# Nanobody swaps against a bacterial N-acetyltransferase

Target sequence: MAENYELIDNKERHQYEFHVEKYTPRIEYIKSINGEIFLTHTEVPAGLGGRGIGSQLVEKTLQDIERQQLRLVPLCPFIAGYIHKHPEWRRIVLRGVHV

Starting nanobody: QVQLVESGGGSVQAGGSLRLSCAASGNTSNISVYGWFRQAPGKEREGVAALLRSRGPTYYADSVKGRFTVSLDNAKNTVYLQMNSLKPEDTALYYCAAFVIARNPRTGAYTQSEYWGQGTQVTVSA

Folding the sequences together gives this model.
Amino acid sequence: MAENYELIDNKERHQYEFHVEKYTPRIEYIKSINGEIFLTHTEVPAGLGGRGIGSQLVEKTLQDIERQQLRLVPLCPFIAGYIHKHPEWRRIVLRGVHV
Amino acid sequence: QVQLVESGGGSVQAGGSLRLSCAASGNTSNISVYGWFRQAPGKEREGVAALLRSRGPTYYADSVKGRFTVSLDNAKNTVYLQMNSLKPEDTALYYCAAFVIARNPRTGAYTQSEYWGQGTQVTVSA
């Protein structure tokens, strides 16, 4: 059974994160006044590799971005790679931005 | 606290090239992202290219990928957009934007600000 982690929007640090044991995998962001959100860095600690935690973090982050009706600019290669594999998420990418 | 000045716009025939510059001045040390955006008459503003200041992953709009290159001269705090193989549909007002994350070293709190240039016109004739 796959583990299911709660997405935390850490507004003080401008990042989405999970709390997994002692680790805090995260996606850092910048929100523009025009409703764009730039995803600038993804960190998944090496001790969590191979468990699907990175993919779950991205998916839940994209779901929250969609709920907020923001337009995504994926500046992090991890996020861009996820969207390449899951092209349905191109619907929330800022118009004209290649993924 | 950050000023952005674009230059390098102009008129060119299809197939030509232009290089846009965006000089940043003021409190530039906390700039995290530079972006190029454009807006054609009657259309919504769209993203063209962006890069992280500190390490430089770059992203390009599908319509410009392979033709446009964004780069940064950190010493001059100037970001460039090299535009090759220009097409009439590239005609637009081009904006530079800078996005700033600042951390208060006393409290650890983060703030975010954004700054926009006034734009530089690019016109590509058939």

The target was a bacterial N-acetyltransferase. The starting nanobody's CDR3 lay along target strand residues H14, I30, K31 and S32 and reached loop residues R13 and I33. CDR1 and CDR2 met target F38, T40, P74 and L75, and the framework touched the target's C-terminal tail. Numbering runs sequentially along each chain and follows no antibody scheme.

All structures here were modeled, and every effect on binding is a prediction, not a measurement. Each mutant was built on the working design, the best one so far, and compared with it. Swaps always name binder residues.

## Q112Y

Binder Q112, in CDR3, packed against target I30 and hydrogen-bonded to the backbone of target K31. In the Q112Y mutant, predicted recognition of the target was far poorer. No reliable pose emerged. Tyrosine probably could not place its hydroxyl where the flexible glutamine amide had met the strand.

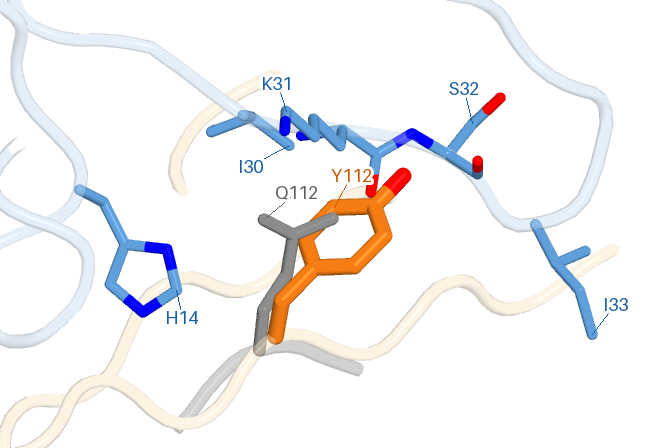
Q112Y laid onto the earlier pose near target I30 and K31, with the old side chain gray, the new one orange and target residues blue. Here and below, any dashes link polar atoms that lie close in one sampled model; the text counts only contacts that most of the models share.

## F99Y

Binder F99, in CDR3, rested on target I30, S32 and F38. With F99Y made, recognition was expected to deteriorate. The model settled on no dependable placement, perhaps because the added hydroxyl was costly to bury in a largely nonpolar patch.

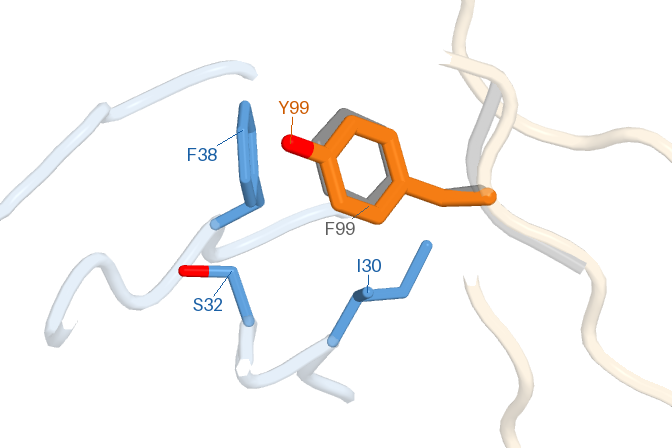
F99Y with target I30, S32 and F38.

## S32Y

Binder S32, in CDR1, only grazed target I30. Predicted binding after S32Y was reduced. The binding mode became uncertain, and a large ring may have crowded a spot that had held a small polar group.

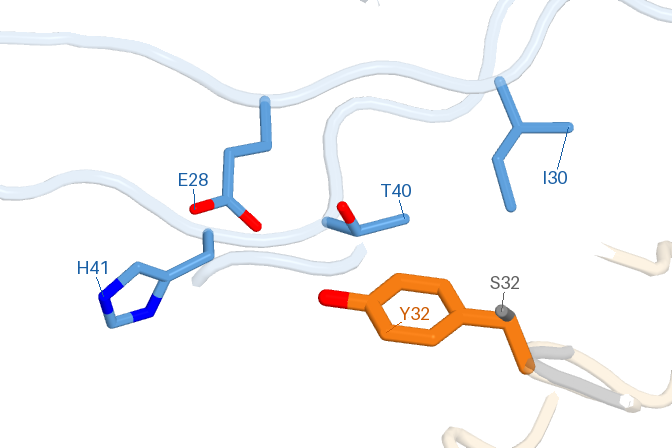
S32Y laid onto the earlier pose near target E28, I30, T40 and H41.

## E114L

Binder E114, in CDR3, lay against target S32 and I33 and hydrogen-bonded to the I33 backbone. The modeled complex bearing E114L was likely far looser than the working design's. It had no trustworthy pose. Leucine cannot accept a hydrogen bond, which may have left the target backbone without a partner.

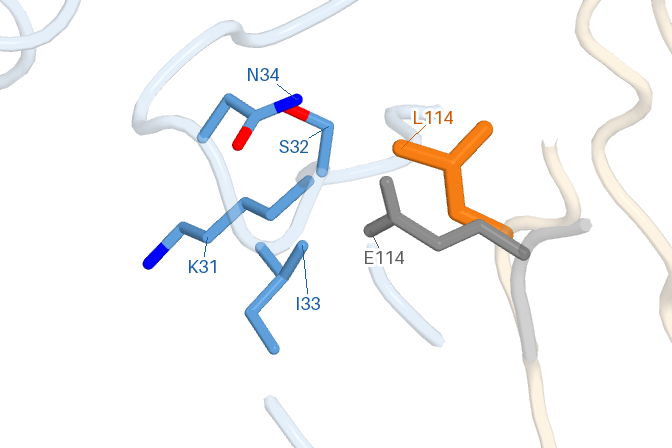
E114L laid onto the earlier pose near target S32, I33 and N34.

## Y110L

Binder Y110, in CDR3, packed on target R13 and hydrogen-bonded to it. What Y110L produced was weaker predicted binding. The mutant could not be placed with confidence. Leucine may have kept awkward bulk beside this charged loop while offering nothing polar in return.

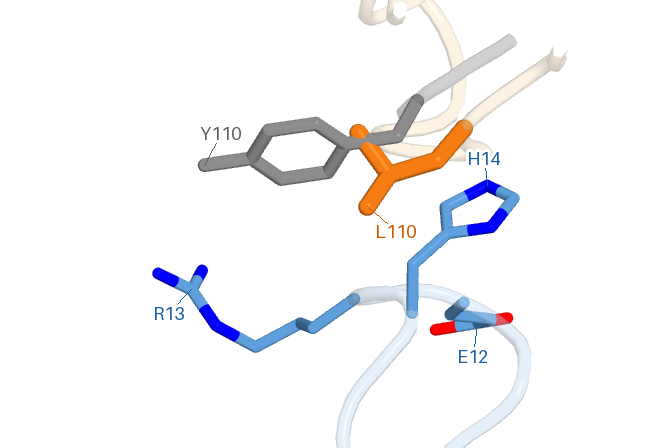
Y110L laid onto the earlier pose near target E12, R13 and H14.

## S32A

This swap removed the hydroxyl of binder S32, which lightly brushed target I30. Carrying S32A, the binder formed a weaker computed interaction than the working design. No clear pose was found. So faint a contact does not explain the loss, though a polar group here might help shape CDR1.

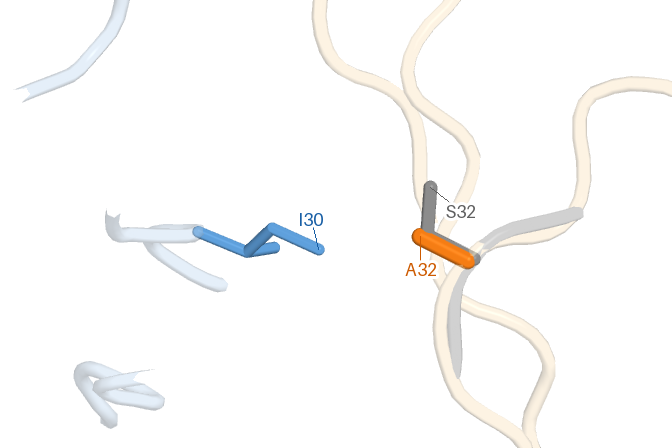
S32A laid onto the earlier pose near target I30.

## Y59A

Binder Y59, in CDR2, packed against target P74 and L75. In the Y59A mutant, predicted recognition was far better, and it became the working design. The pose shifted. Alanine still touched target P74, binder A50 and P57 came onto target L75, and binder F99 left target I30. The tyrosine ring had probably kept CDR2 from settling around target L75.

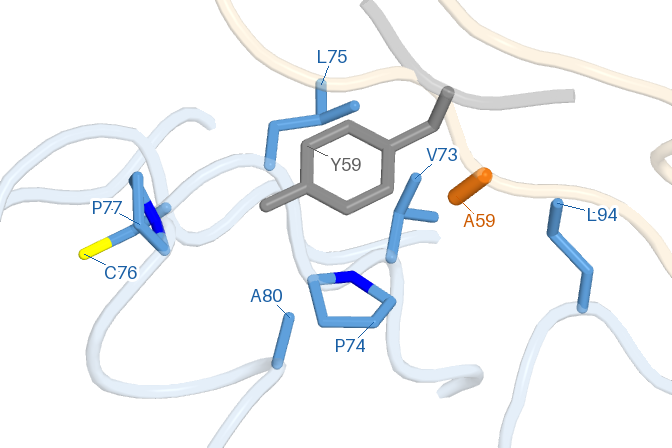
Y59A with target V73, P74, L75 and L94.

## Y110G

In the shifted pose, binder Y110 lay on target R13 and H14. With Y110G made, recognition was expected to improve, and the swap was kept. The glycine backbone hydrogen-bonded to the target E12 backbone and to target H14. Binder I101 gained packing on target H14, binder R103 bonded to the target R13 backbone, and binder D62 formed a salt bridge with target R90. Removing the side chain entirely, unlike substituting leucine, likely let the main chain approach the target loop.

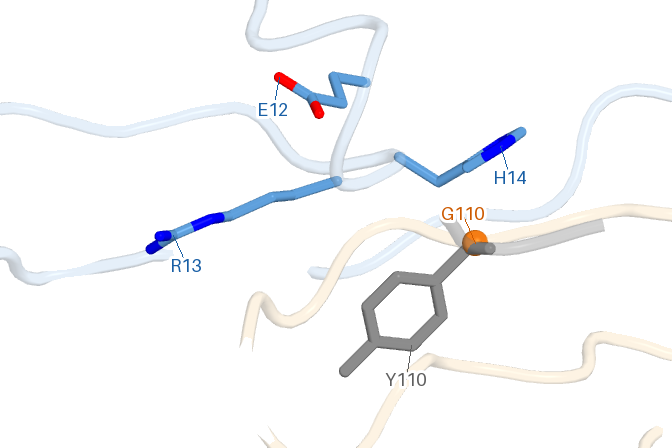
Y110G with target E12, R13 and H14.

## A59D

Binder A59 touched target P74. Predicted binding after A59D was sharply reduced. Aspartate held no lasting contact. Binder F99 regained target I30, but binder R103 lost its bonds to target E28 and the H14 backbone, and binder Q112 lost its bond to target H14. A charge probably suited this nonpolar patch badly enough to disturb distant CDR3.

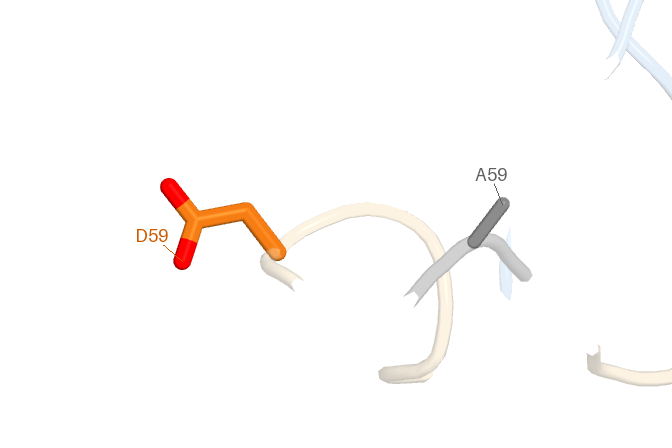
A59D with the old binder laid onto the new pose and no target residue close enough to draw.

## A59L + R103S

Binder A59 sat on target P74. Binder R103, in CDR3, hydrogen-bonded to the backbones of target R13 and H14 and made packing and a salt bridge with target E28. The modeled complex bearing both swaps was likely looser than the working design's.

Leucine reached target V73, P74 and L75, while serine made no stable contact. Binder D62 traded its salt bridge with target R90 for contacts with target G96 and H98, and binder F37 left target E36. The arginine's lost bonds may have outweighed the new packing, but the swaps were not separated.

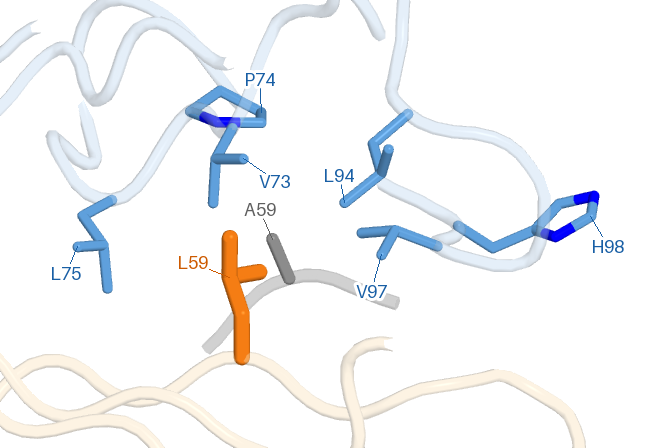
A59L with target V73, P74, L75 and L94.

## F99Y + E114Q

Binder F99 packed on target S32 and F38, while binder E114 lay on target S32 and I33 and bonded to the I33 backbone. What F99Y + E114Q produced was much weaker predicted binding.

Both new residues kept those contacts, tyrosine added target I30, and binder R45 bonded to target N34. However, the salt bridges from binder D62 to target R90 and binder R103 to target E28 vanished, as did the latter's bond to the target H14 backbone. Local contacts do not explain the drop. F99Y had already fared worse alone, so the part played by E114Q remained unclear.

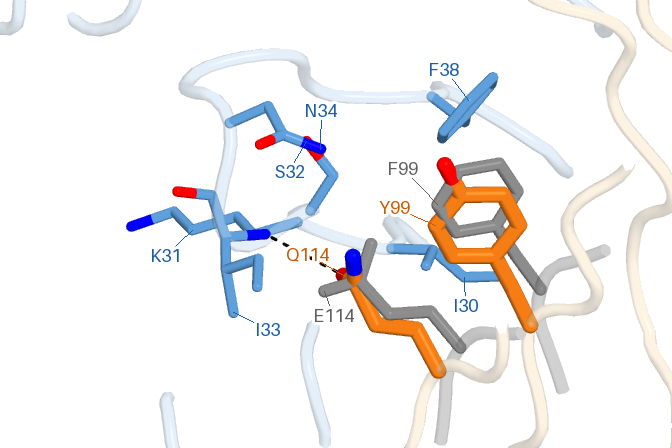
F99Y + E114Q with target I30, S32, I33 and F38.

## E114Y

Binder E114 still packed on target S32 and I33 and bonded to the I33 backbone. Carrying E114Y, the binder formed a far weaker computed interaction than the working design. No convincing pose resulted. Like leucine, tyrosine probably could not reproduce the carboxylate's fit against this loop.

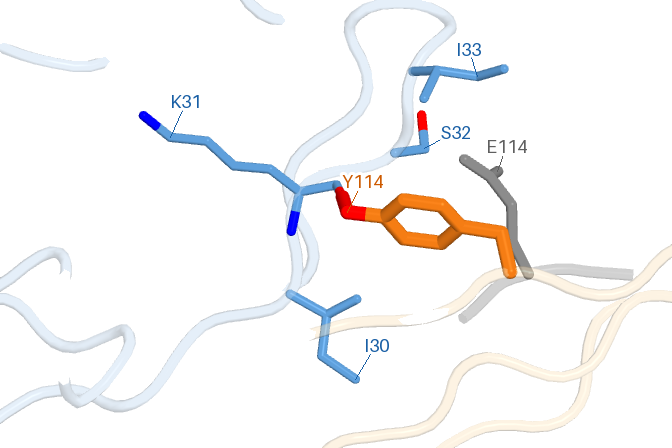
E114Y with target K31, S32 and I33.

## P57D + A59T

In CDR2, binder P57 packed on target L75, C76 and P77, and binder A59 on target P74. In the P57D + A59T mutant, predicted recognition was better, and both swaps were carried forward.

Aspartate touched only target L75. Threonine packed on target V73, P74 and L94 and hydrogen-bonded to the P74 backbone. Binder R55 gained bonds to the backbones of target T40 and L75, and the binder Y60 backbone bonded to target R90. Threonine's compact mix of methyl and hydroxyl plausibly suited the patch, and replacing proline may have freed the loop. Neither swap was tried alone.

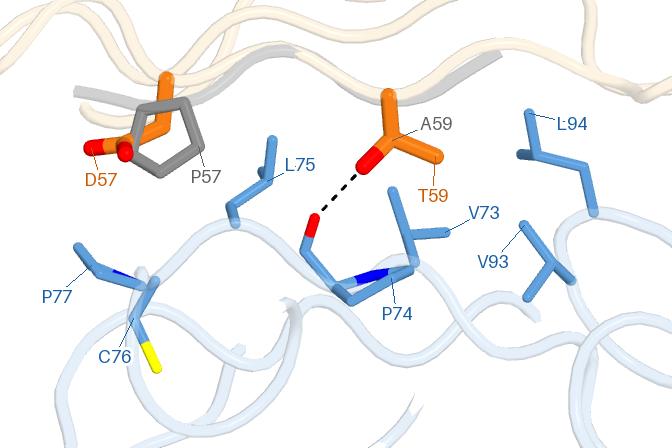
P57D + A59T with target V73, P74, L75, P77 and L94.

## R103V

Binder R103 bonded to the backbones of target R13 and H14 and lay against target E28 in a salt bridge. With R103V made, recognition was expected to deteriorate greatly. Valine kept no consistent contact, and the bond from binder Y60 to target R90 disappeared. Like serine, it probably lacked the reach and positive charge needed here.

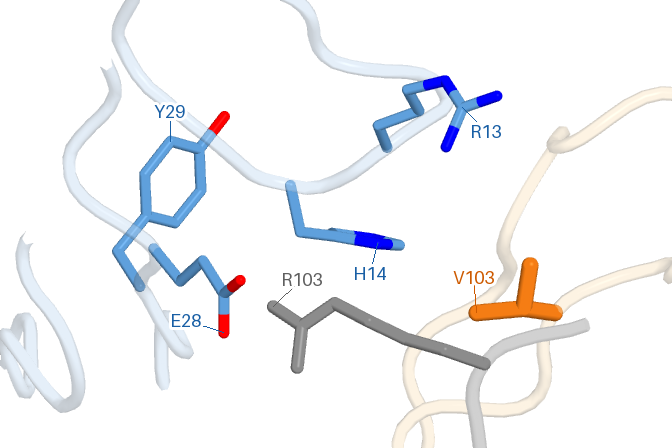
R103V with target R13, H14 and E28.

## L51M

Binder L51, in CDR2, made only glancing contact with target L75. Predicted binding after L51M was essentially unchanged, so the working design stayed. Methionine was just as peripheral. Binder R55 gained packing on target C76 and binder W116 on target N34, while binder Y60 lost its bond to target R90. A similar hydrophobic residue apparently mattered little here.

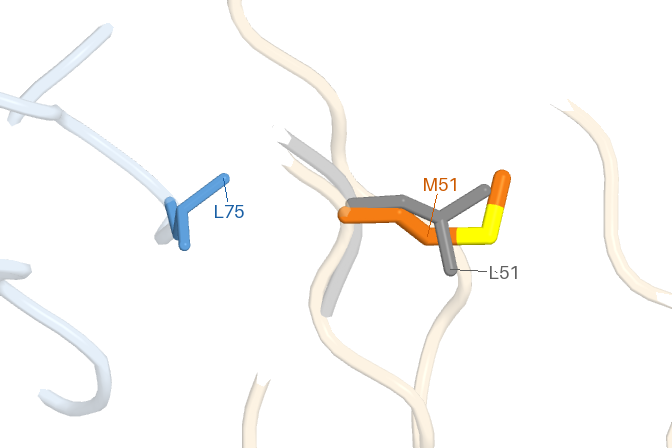
L51M with target L75.

## S32N

Binder S32 now skimmed target I30 and T40. The modeled complex bearing S32N was likely no different in strength from the working design's, and the swap was not kept. Asparagine packed on target I30. A small polar residue seemed acceptable here, although alanine and tyrosine had been tried in a different background.

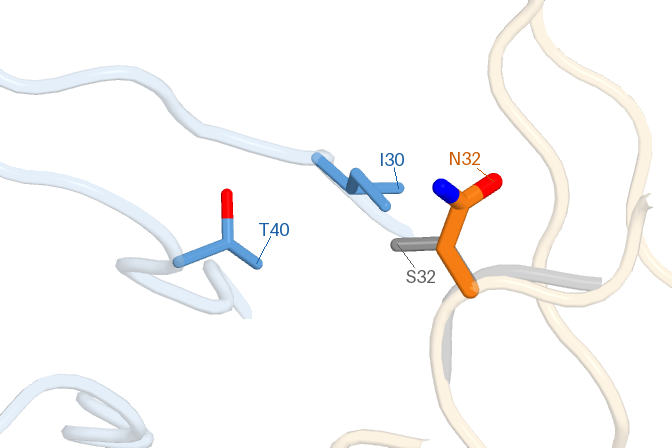
S32N with target I30 and T40.

## R55S + Q112L

Binder R55, in CDR2, bonded to the backbones of target T40 and L75. Binder Q112 packed on target H14 and bonded to it and to the target K31 backbone. What R55S + Q112L produced was much weaker predicted binding.

Serine had no persistent contact, and leucine only packed on target I30. Binder D57 left target L75, while binder T59 gained L75 but lost target L94 and its bond to the target P74 backbone. Removing hydrogen bonds from both loops likely loosened the fit, though each swap's share was unknown.

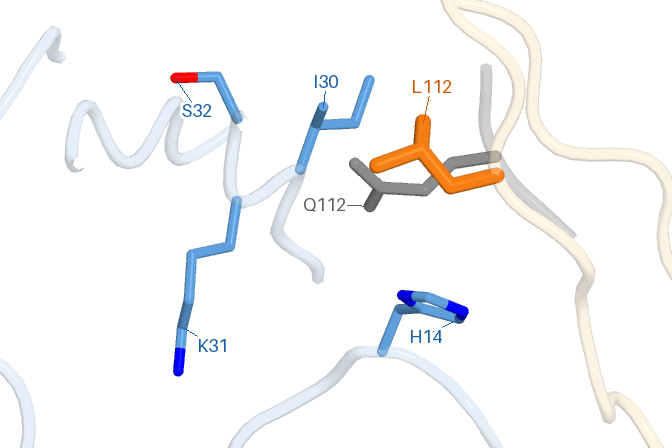
Q112L with target H14, I30 and K31.

## G108S

Binder G108, in CDR3, sat at the fringe of target E12 and R13. Carrying G108S, the binder formed a computed interaction that roughly matched the working design's, and the swap was not adopted. Serine packed on target R13, while binder Y60 lost its bond to target R90. This edge position apparently had room for a small side chain.

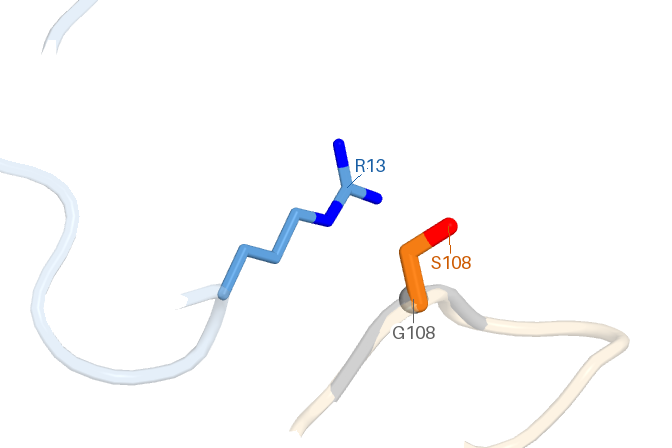
G108S with target R13.

## V33D + G110T

Binder V33, in CDR1, packed on target F38 and L75, and the backbone of binder G110 bonded to target H14 and the E12 backbone. In the V33D + G110T mutant, predicted recognition was far poorer. The model gave no credible pose. Aspartate may have buried a charge among hydrophobic residues, and threonine may have obstructed the close backbone approach. Either or both could have been responsible.

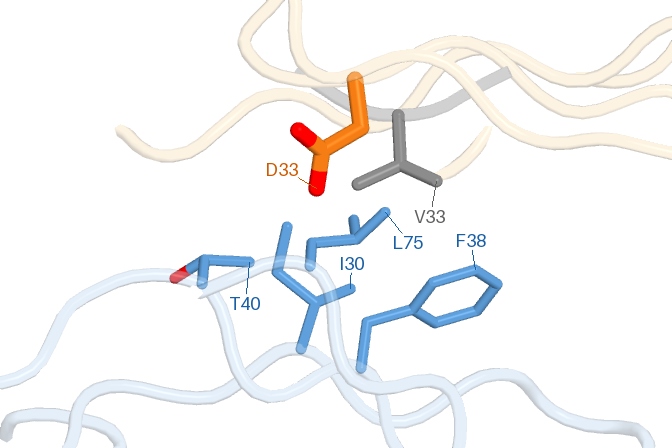
V33D with target I30, F38, T40 and L75.

## The resulting design

The best design came from the P57D + A59T mutant and differed from the start by P57D + Y59T + Y110G. Its predicted binding was far better than the starting nanobody's, and its interface was modeled with confidence.

Final nanobody: QVQLVESGGGSVQAGGSLRLSCAASGNTSNISVYGWFRQAPGKEREGVAALLRSRGDTTYADSVKGRFTVSLDNAKNTVYLQMNSLKPEDTALYYCAAFVIARNPRTGAGTQSEYWGQGTQVTVSA

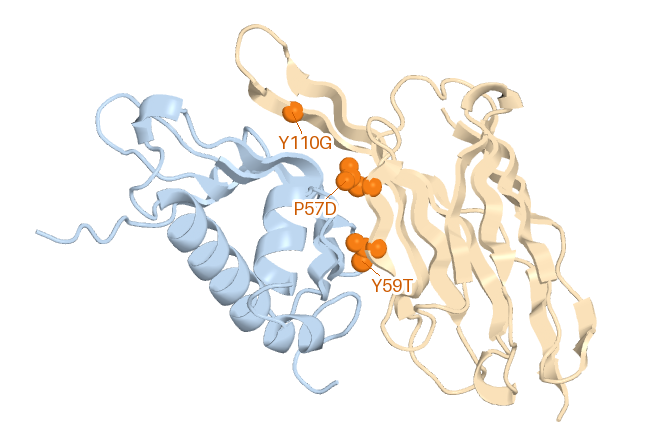
The whole final complex, with the target pale blue, the binder pale orange and the side chains that differ from the start as orange spheres.

## What the target wants from a binder

The predictions favored nonpolar packing at the center, with binder V33, A50, L52 and F99 covering target F38 and L75 between them, and binder I101 on target H14 and I30. Near target P74, binder position 59 did best small and uncharged. Alanine was the largest single gain, and threonine together with D57 improved on it.

Around that center, the models favored hydrogen bonds, many to the target's backbone. Long polar side chains at binder R55, R103, Q112 and E114 supplied them, as did the main chain of glycine at binder 110. Binder R103 and D62 added salt bridges to target E28 and R90. Binder positions 51 and 108 tolerated conservative swaps, and 32 tolerated asparagine, without predicted gain.

The predictions argued against tyrosine or aspartate at binder 59, tyrosine at 99, bulk at 110, alanine or tyrosine at 32, and hydrophobic or aromatic replacements for R103, Q112 and E114. Serine at binder 55 and aspartate at 33 also looked unfavorable, but were seen only alongside other swaps.